# Mutations in a nanobody modelled against a Bacillales transglycosylase

Target, a transglycosylase from Bacillales (possibly one domain of it): MINLVCNEGCGQEFILISYGTEIVKDDVERVGFSCPHCGKVYTAYYQNSVTKQLQEELAALQRKLRRGISAKQADSLDKRIRKTKRKLAAAMDDLRKEVEAG

Starting nanobody, numbered sequentially along the chain: QVQLVESGGGLVQTGGSLRLSCAASGRTSSILTMGWFRQAPGKEREFVSSIGDLTGDPFYANSVKGRFTISRDNAKNTVYLQMNSLKAEDTAVYYCAATFDPLGFFLDDGEAHYWGQGTQVTVSS

Modelled complex:
């Protein structure tokens, strides 16, 4: 758990125990938390089915990398991880722009 | 396998400044969030600050907000902690931490996948 200050709202301290999710439309969720005193919402990121699938793929590749494989296999996984990370970053950025644009 | 190496610690007087660096090397491609924890003698390790490369926003523990600034150079896989207006209570070993989580901060130190060896910061009055 983390002690935070509601800098964009009431200025009071609060303890963050867990992140929450909120459906904002269709399959799009906002991951973040709220100040328990004033309700100010802090967004960590948005996610949808596409970004969740990429996160699962990235996690699977990371697990394979940790299994004590050869240097050549590790190099190949590293390239796939970088590619998947770029896809995830792009998908997350596109989603944030869509949700936050008017 | 990732190695995290902190530098920039030292002895400074109250009101002074230090800049910590944490360089990541090895298989760094999957790191998404980096940050700082600290541990004073006889105390539990506590969160100081974090920043994610996907979400962008920095986060700070209440005790350092307004005095410390975290930043990230993704091309160098390095995070920095600019520490200003240092107080005696900032005296601790500062640890760099990294995780695969895109959230941009840690709920506790159990979420870190990699740790540095630590760098000592001592603030004398």
């Amino acid at each position: 758990m983390i002690n935070l200050v509601c800098n964009e709202g009431c200025g009071q301290e609060f303890i963050l125990i867990s992140y929450g999710t909120e459906i904002v439309k269709d399959d799009v969720e906002r991951v973040g938390f709220s100040c328990p005193h004033c309700g100010k919402v802090y967004t960590a990121y948005y996610q949808n089915s596409v970004t969740k699938q990429l996160q699962e793929e990235l996690a699977a590749l990371q697990r394979k990398l940790r299994r004590g494989i050869s240097a050549k296999q590790a190099d190949s996984l590293d390239k796939r991880i970088r590619k998947t990370k770029r896809k995830l970053a792009a998908a997350m950025d596109d989603l944030r722009k869509e949700v936050e644009a008017g | 396998q990732v190695q995290l190496v902190e530098s920039g610690g030292g002895l400074v007087q109250t009101g002074g400044s230090l800049r910590l660096s944490c360089a990541a090397s090895g298989r760094t491609s999957s790191i998404l969030t980096m940050g700082w924890f600290r541990q004073a003698p006889g105390k539990e390790r506590e969160f100081v600050s974090s920043i994610g490369d996907l979400t962008g926003d920095p986060f700070y523990a209440n005790s350092v907000k307004g005095r410390f600034t975290i930043s990230r150079d993704n091309a160098k896989n390095t995070v920095y902690l600019q520490m200003n207006s240092l107080k005696a209570e900032d005296t601790a070993v500062y640890y760099c931490a990294a995780t695969f989580d895109p959230l941009g901060f840690f709920l506790d130190d159990g979420e870190a996948h990699y740790w540095g060896q630590g760098t000592q910061v001592t603030v004398s009055s």

All structures and binding outcomes described here were computed rather than measured.

(1) Arg27Ile/Ser29Ala, in CDR1, was predicted to impair binding relative to the starting design, the first parent. Arg27 had lain against target Leu65 and Ala74 and formed a salt bridge with Asp75, while Ser29 had hydrogen-bonded to target Asp78. Neither new side chain could make those polar bonds. The variant could not be placed reliably, and the mutations' separate effects were unresolved.

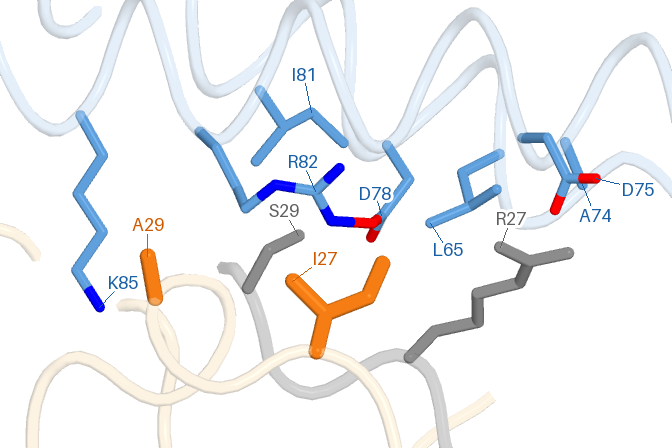
Arg27Ile/Ser29Ala laid onto the parent's pose near target Leu65, Asp75 and Asp78, with old side chains gray, new ones orange and target residues blue. In every panel, a dashed line is a polar contact in that particular model; the description keeps to bonds found in a majority of the models.

(2) Leu32Asn, also in CDR1, was predicted to improve binding and was carried forward. Leucine had packed against target Leu58 and Lys85, whereas asparagine hydrogen-bonded to target Gln62, suggesting that a short polar group suited this face of the helix. Binder Ser30 lost its backbone bond to Gln62, and Arg27 exchanged its salt bridge for hydrogen bonds to the target backbone at Leu65, Arg67 and Ile69.

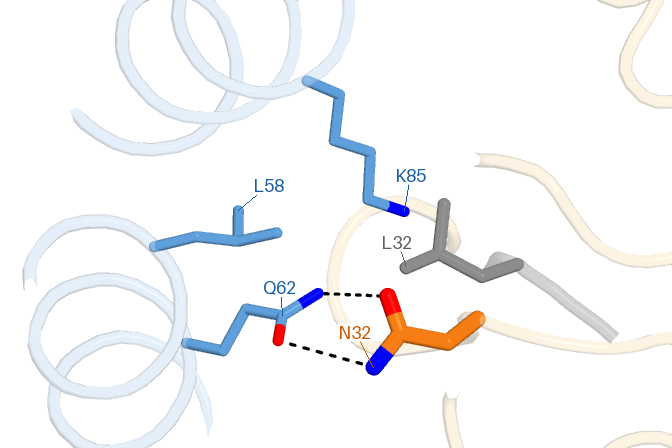
Leu32Asn with target Leu58, Gln62 and Lys85.

(3) Ser29Trp/Phe105Met/Leu107Phe was expected to hurt binding. Tryptophan reached target Leu65 but gave up the hydrogen bonds to Asp78 and Gln62. In CDR3, Met105 retained packing on target Tyr19 and added Ala44 and Tyr45, while Phe107 lost the backbone pairing with target Met1 and only grazed Ile2. The added packing evidently did not compensate, although no single mutation could be blamed.

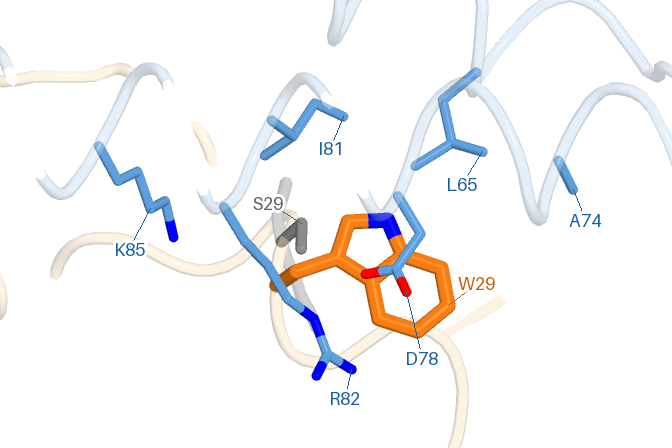
Ser29Trp with target Leu65, Asp78 and Ile81.

(4) On its own, Ser29Val was predicted to impair binding. Valine kept the backbone bonds to target Gln62 and Lys85 and packed against Asp78, Ile81 and Arg82, but could not hydrogen-bond to Asp78. Binder Arg27 also lost its bonds to the target backbone. A branched side chain may have been too wide to let CDR1 settle against the helices.

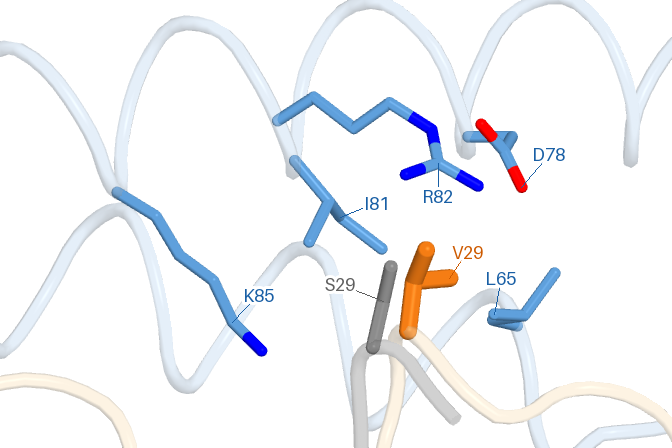
Ser29Val with target Asp78, Ile81 and Arg82.

(5) Ser30Tyr was expected to hurt binding. Serine had only brushed target Gln62, Leu65 and Arg66. Tyrosine packed on the latter two and hydrogen-bonded to the Leu65 backbone, its own backbone bonded to Gln62, and binder Arg27 swung from the target backbone to Asp75. The richer local contacts did not explain the outcome, though the ring may have strained the loop.

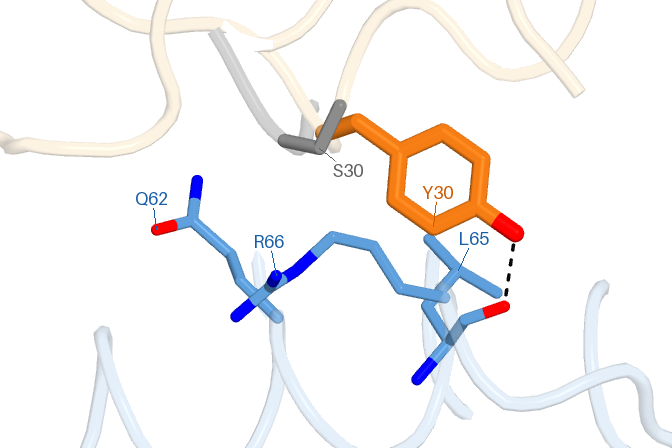
Ser30Tyr with target Gln62, Leu65 and Arg66.

(6) Ser30Ala/Leu54Asp was predicted to impair binding severely, and no dependable model of the complex emerged. Ser30 had made little contact, but Leu54, in CDR2, had rested on target Lys85 and Leu88. Aspartate would set a charge against a largely nonpolar patch, a plausible cost that this pair did not isolate.

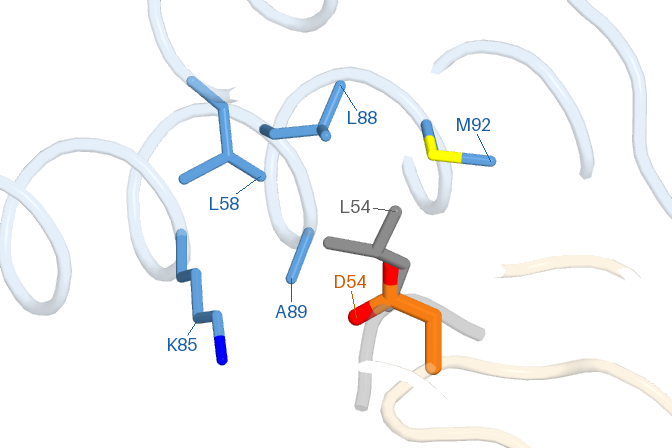
Leu54Asp with target Lys85, Leu88, Ala89 and Met92.

(7) For Ser30His/Phe105Tyr, the prediction was impaired binding. Histidine packed on target Gln62 and Leu65, which serine had scarcely touched, and bonded to Gln62 through its backbone. Tyr105 kept the contact with target Tyr19 and added Ala44. Binder Arg27 left the target backbone for salt bridges with Asp75 and Asp78. The result echoed Ser30Tyr, consistent with rings being unwelcome at position 30, although Tyr105 may have contributed.

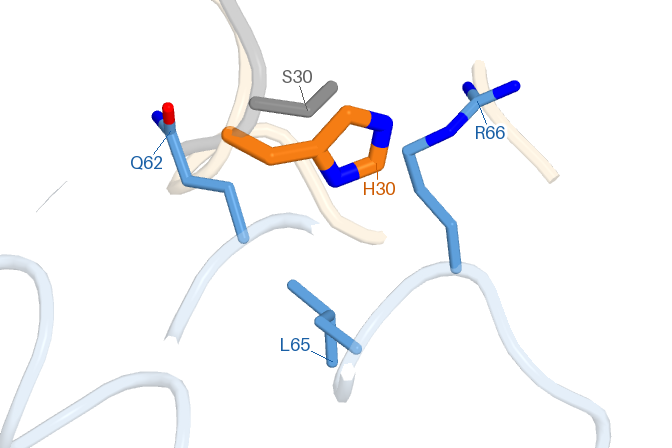
Ser30His with target Gln62, Leu65 and Arg66.

(8) Leu54Asp/Leu103Arg was expected to hurt binding greatly. Leu103, in CDR3, had packed against target Tyr19 and Tyr45, and Leu54 against the helix bearing Lys85 and Leu88. Both nonpolar contact residues became charged, and burying either charge could have been costly. The variant's position on the target was too uncertain to reveal new contacts.

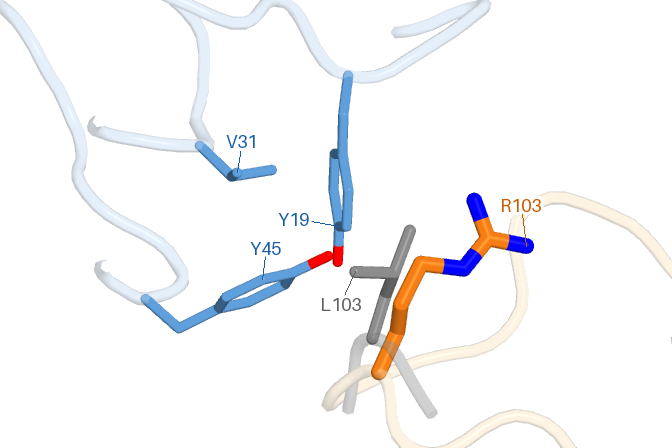
Leu103Arg with target Tyr19, Val31 and Tyr45.

(9) A large impairment of binding was predicted for Phe100Leu/Phe106His, which yielded no trustworthy pose. Phe100 had packed on target Arg66, while Phe106 had only skimmed target Met1 and Ile2. These modest contacts did not account for the size of the effect. The changes may instead have disturbed the shape of CDR3.

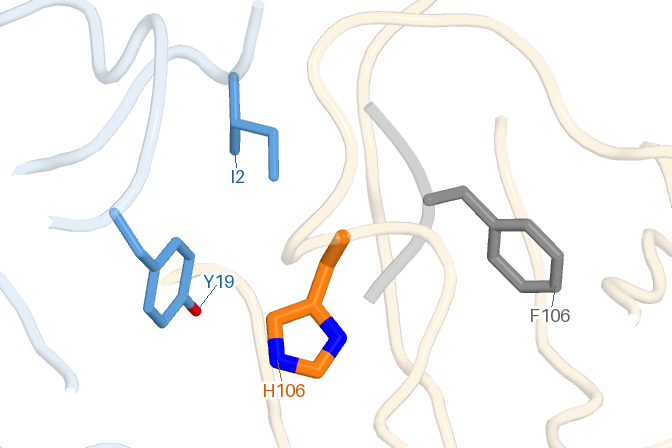
Phe106His with target Ile2 and Tyr19.

(10) Ser29Tyr was predicted to impair binding sharply. Serine had fitted against target Asp78 and Ile81, with its backbone bonded to Gln62 and Lys85, whereas the tyrosine variant could not be positioned with confidence. Keeping a hydroxyl was therefore insufficient. Together with the valine and tryptophan variants, this suggested limited room at position 29.

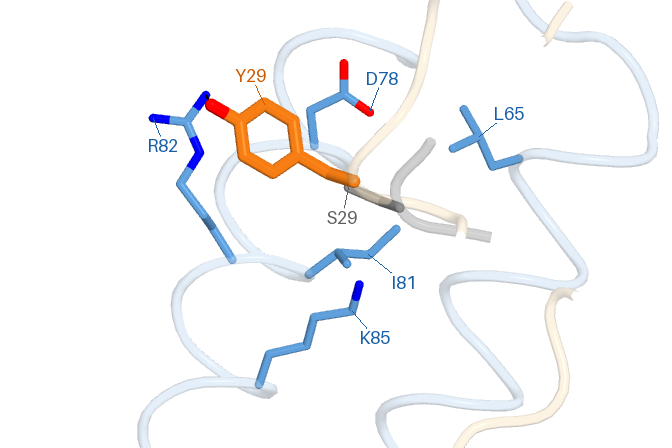
Ser29Tyr with target Asp78, Ile81 and Lys85.

(11) Asn32Gln was expected to hurt binding badly. The parent's asparagine had hydrogen-bonded to target Gln62, and glutamine offered the same amide one methylene farther out, yet no reliable complex resulted. The site apparently depended on side-chain length as well as polarity.

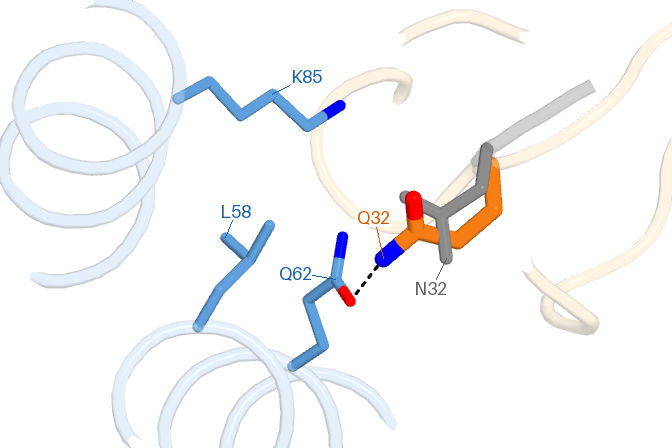
Asn32Gln with target Leu58, Gln62 and Lys85.

(12) Phe105Leu left predicted binding essentially unchanged, and the parent was retained. Leucine packed on target Tyr19, as phenylalanine had, and also touched Ala44. An aromatic ring thus seemed dispensable if a sizeable nonpolar side chain took its place.

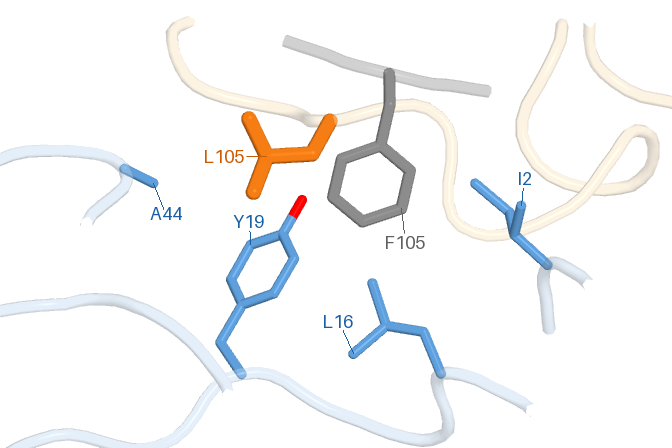
Phe105Leu with target Ile2, Leu16, Tyr19 and Ala44.

(13) Ser30Thr/Leu107Tyr was expected neither to help nor to hurt appreciably, and was not adopted. Threonine packed more fully than serine on target Leu65 and Arg66. Tyr107 lost the backbone pairing with target Met1 and found no stable replacement, and binder Arg27 lost its bond to target Arg67. The changes may have offset one another, or each may have mattered little.

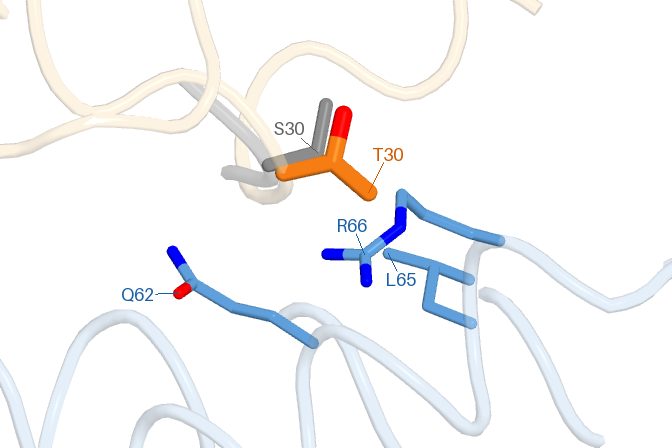
Ser30Thr with target Gln62, Leu65 and Arg66.

(14) Leu54Asp/Phe105Val was predicted to impair binding severely and gave no credible pose. The replaced side chains had packed on target Lys85 and Leu88, and on target Tyr19, respectively. Every variant containing Asp54 had now fared this way with a different accompanying mutation. That implicated the aspartate, although it was never tested alone and valine's effect remained unknown.

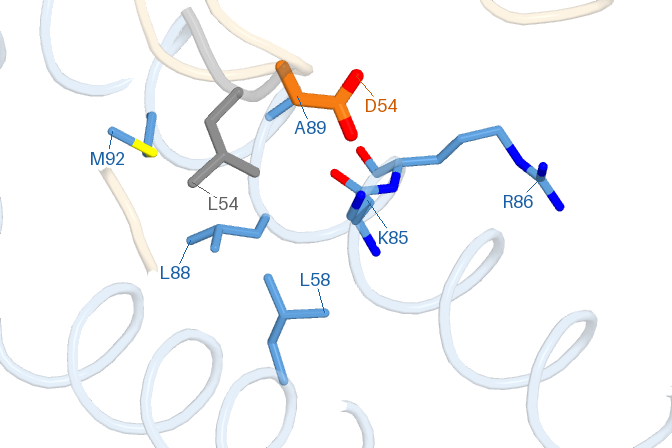
Leu54Asp laid onto the parent's pose near target Lys85, Leu88 and Met92.

(15) Arg27His/Leu54Thr was expected to hurt binding. Histidine still packed on target Leu65 but lost arginine's hydrogen bonds to the backbone of Leu65, Arg67 and Ile69. Threonine preserved the contacts with target Lys85 and Leu88 and added Ala89. The shorter reach at position 27 was a likely cause, though greater polarity at position 54 could also have contributed.

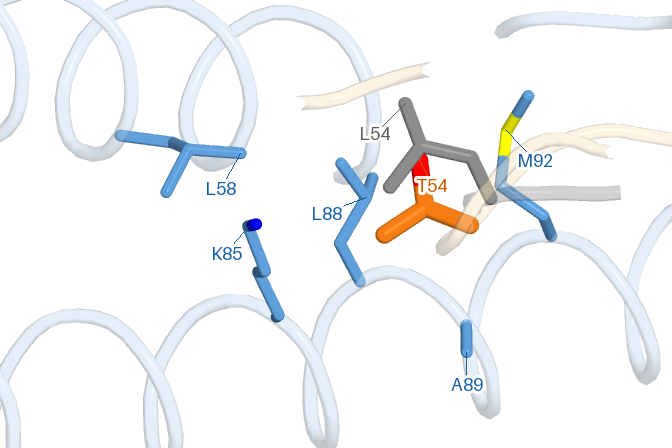
Leu54Thr with target Lys85, Leu88 and Ala89.

(16) Ser30Gly/Gly52Asp was predicted to improve binding and became the parent. Gly30 made only glancing contact with target Gln62 and Leu65, and CDR2 position 52 had no stable target contact before or after. Binder Arg27 moved from the target backbone to salt bridges with Asp75 and Asp78, but the same shift had accompanied the unfavorable seventh variant. The contacts therefore did not explain the gain, which may have reflected loop conformation.

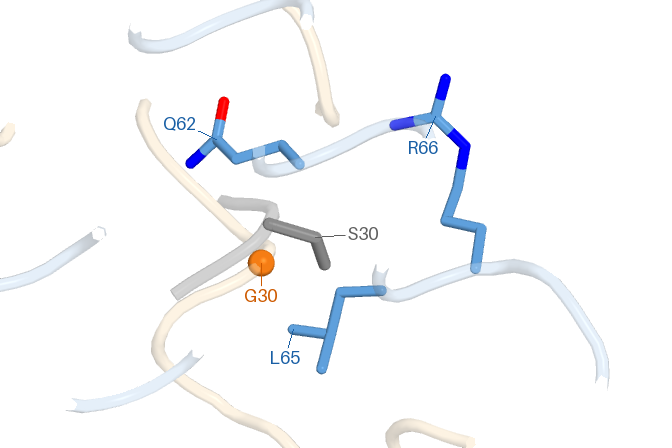
Ser30Gly with target Gln62, Leu65 and Arg66.

(17) Leu54Ile/Asp57Asn/Phe100Gln was expected to help binding and was carried forward. Isoleucine kept position 54 nonpolar and extended its packing from target Lys85 and Leu88 to Ala89. In the same loop, Asp57 had hardly touched target Ala44, whereas asparagine hydrogen-bonded to its backbone, perhaps because an amide can donate a hydrogen bond and a carboxylate cannot. Gln100 maintained packing on target Arg66, and binder Arg27 returned to the target backbone. The benefit could not be assigned to one mutation.

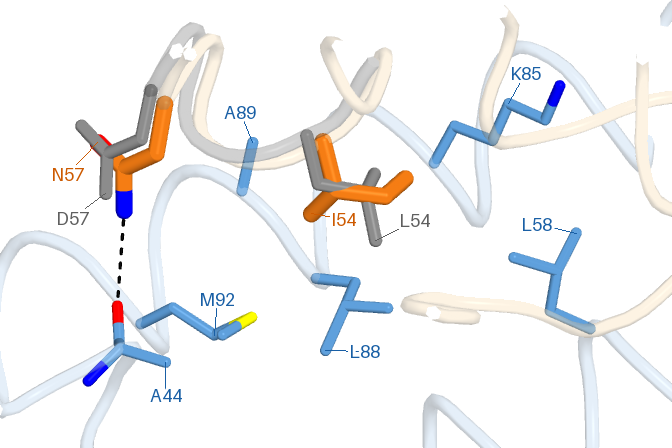
Leu54Ile and Asp57Asn with target Ala44, Lys85, Leu88 and Ala89.

(18) Ser29Ala/Glu111Asp was predicted to improve binding and was retained. Alanine gave up the hydrogen bond to target Asp78 but kept the packing on Asp78 and Ile81 and the backbone bond to Gln62. CDR3 position 111 had no persistent target contact with either side chain. Binder Gln1 gained packing on target Arg66, and binder Leu107 on target Ile2. The source of the gain was uncertain, but small size apparently mattered more than a hydroxyl at position 29. This also pointed to Arg27Ile as the likelier liability in the first variant, although the parents differed.

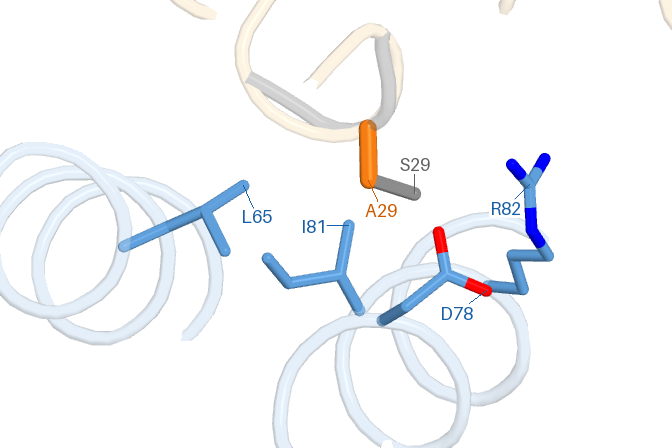
Ser29Ala with target Leu65, Asp78 and Ile81.

The last variant was the best overall. It carried Ser29Ala/Ser30Gly/Leu32Asn/Gly52Asp/Leu54Ile/Asp57Asn/Phe100Gln/Glu111Asp, had a confidently modelled interface, and was predicted to bind far better than the starting design.

Final nanobody: QVQLVESGGGLVQTGGSLRLSCAASGRTAGINTMGWFRQAPGKEREFVSSIDDITGNPFYANSVKGRFTISRDNAKNTVYLQMNSLKAEDTAVYYCAATQDPLGFFLDDGDAHYWGQGTQVTVSS

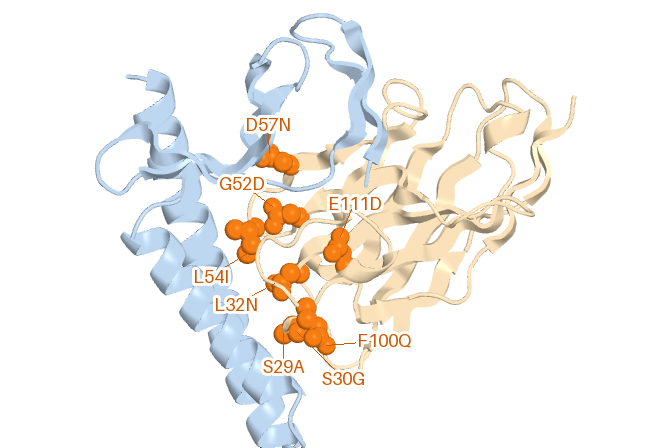
The whole final complex, with the target pale blue, the binder pale orange and side chains that differ from the start as orange spheres.

Along the target's helices, the predictions favored a compact CDR1 with well-placed polar groups. This meant a long arginine at binder position 27, able to reach either the target backbone around Leu65 to Ile69 or the nearby aspartates. It also meant alanine or serine at 29, glycine or another small residue at 30, and asparagine at 32 to meet target Gln62. In CDR2, leucine or isoleucine at 54 suited the patch around target Leu88, while binder Asp53 formed a salt bridge with target Lys85.

On the target's strands, the final model relied largely on nonpolar side chains. Binder Phe47, Phe59 and Leu107 packed around target Ile2, binder Leu103 against target Tyr45, and binder Phe105 against target Tyr19, where leucine served about equally well. The backbones of binder Asn62 and Leu107 paired with target Asn3 and Met1, respectively. Gly30, Asp52, Asn57, Gln100 and Asp111 were favored only in combinations, so their individual value remained uncertain.

The predictions argued against branched or aromatic residues at binder position 29, rings at 30, glutamine at 32 and aspartate at 54. Less directly, they disfavored shortening Arg27, placing a charge at 103, or making the Phe100Leu/Phe106His pair. Additional contacts often accompanied poorer predicted binding, so the predictions favored a close fit of size and chemistry over a larger side chain.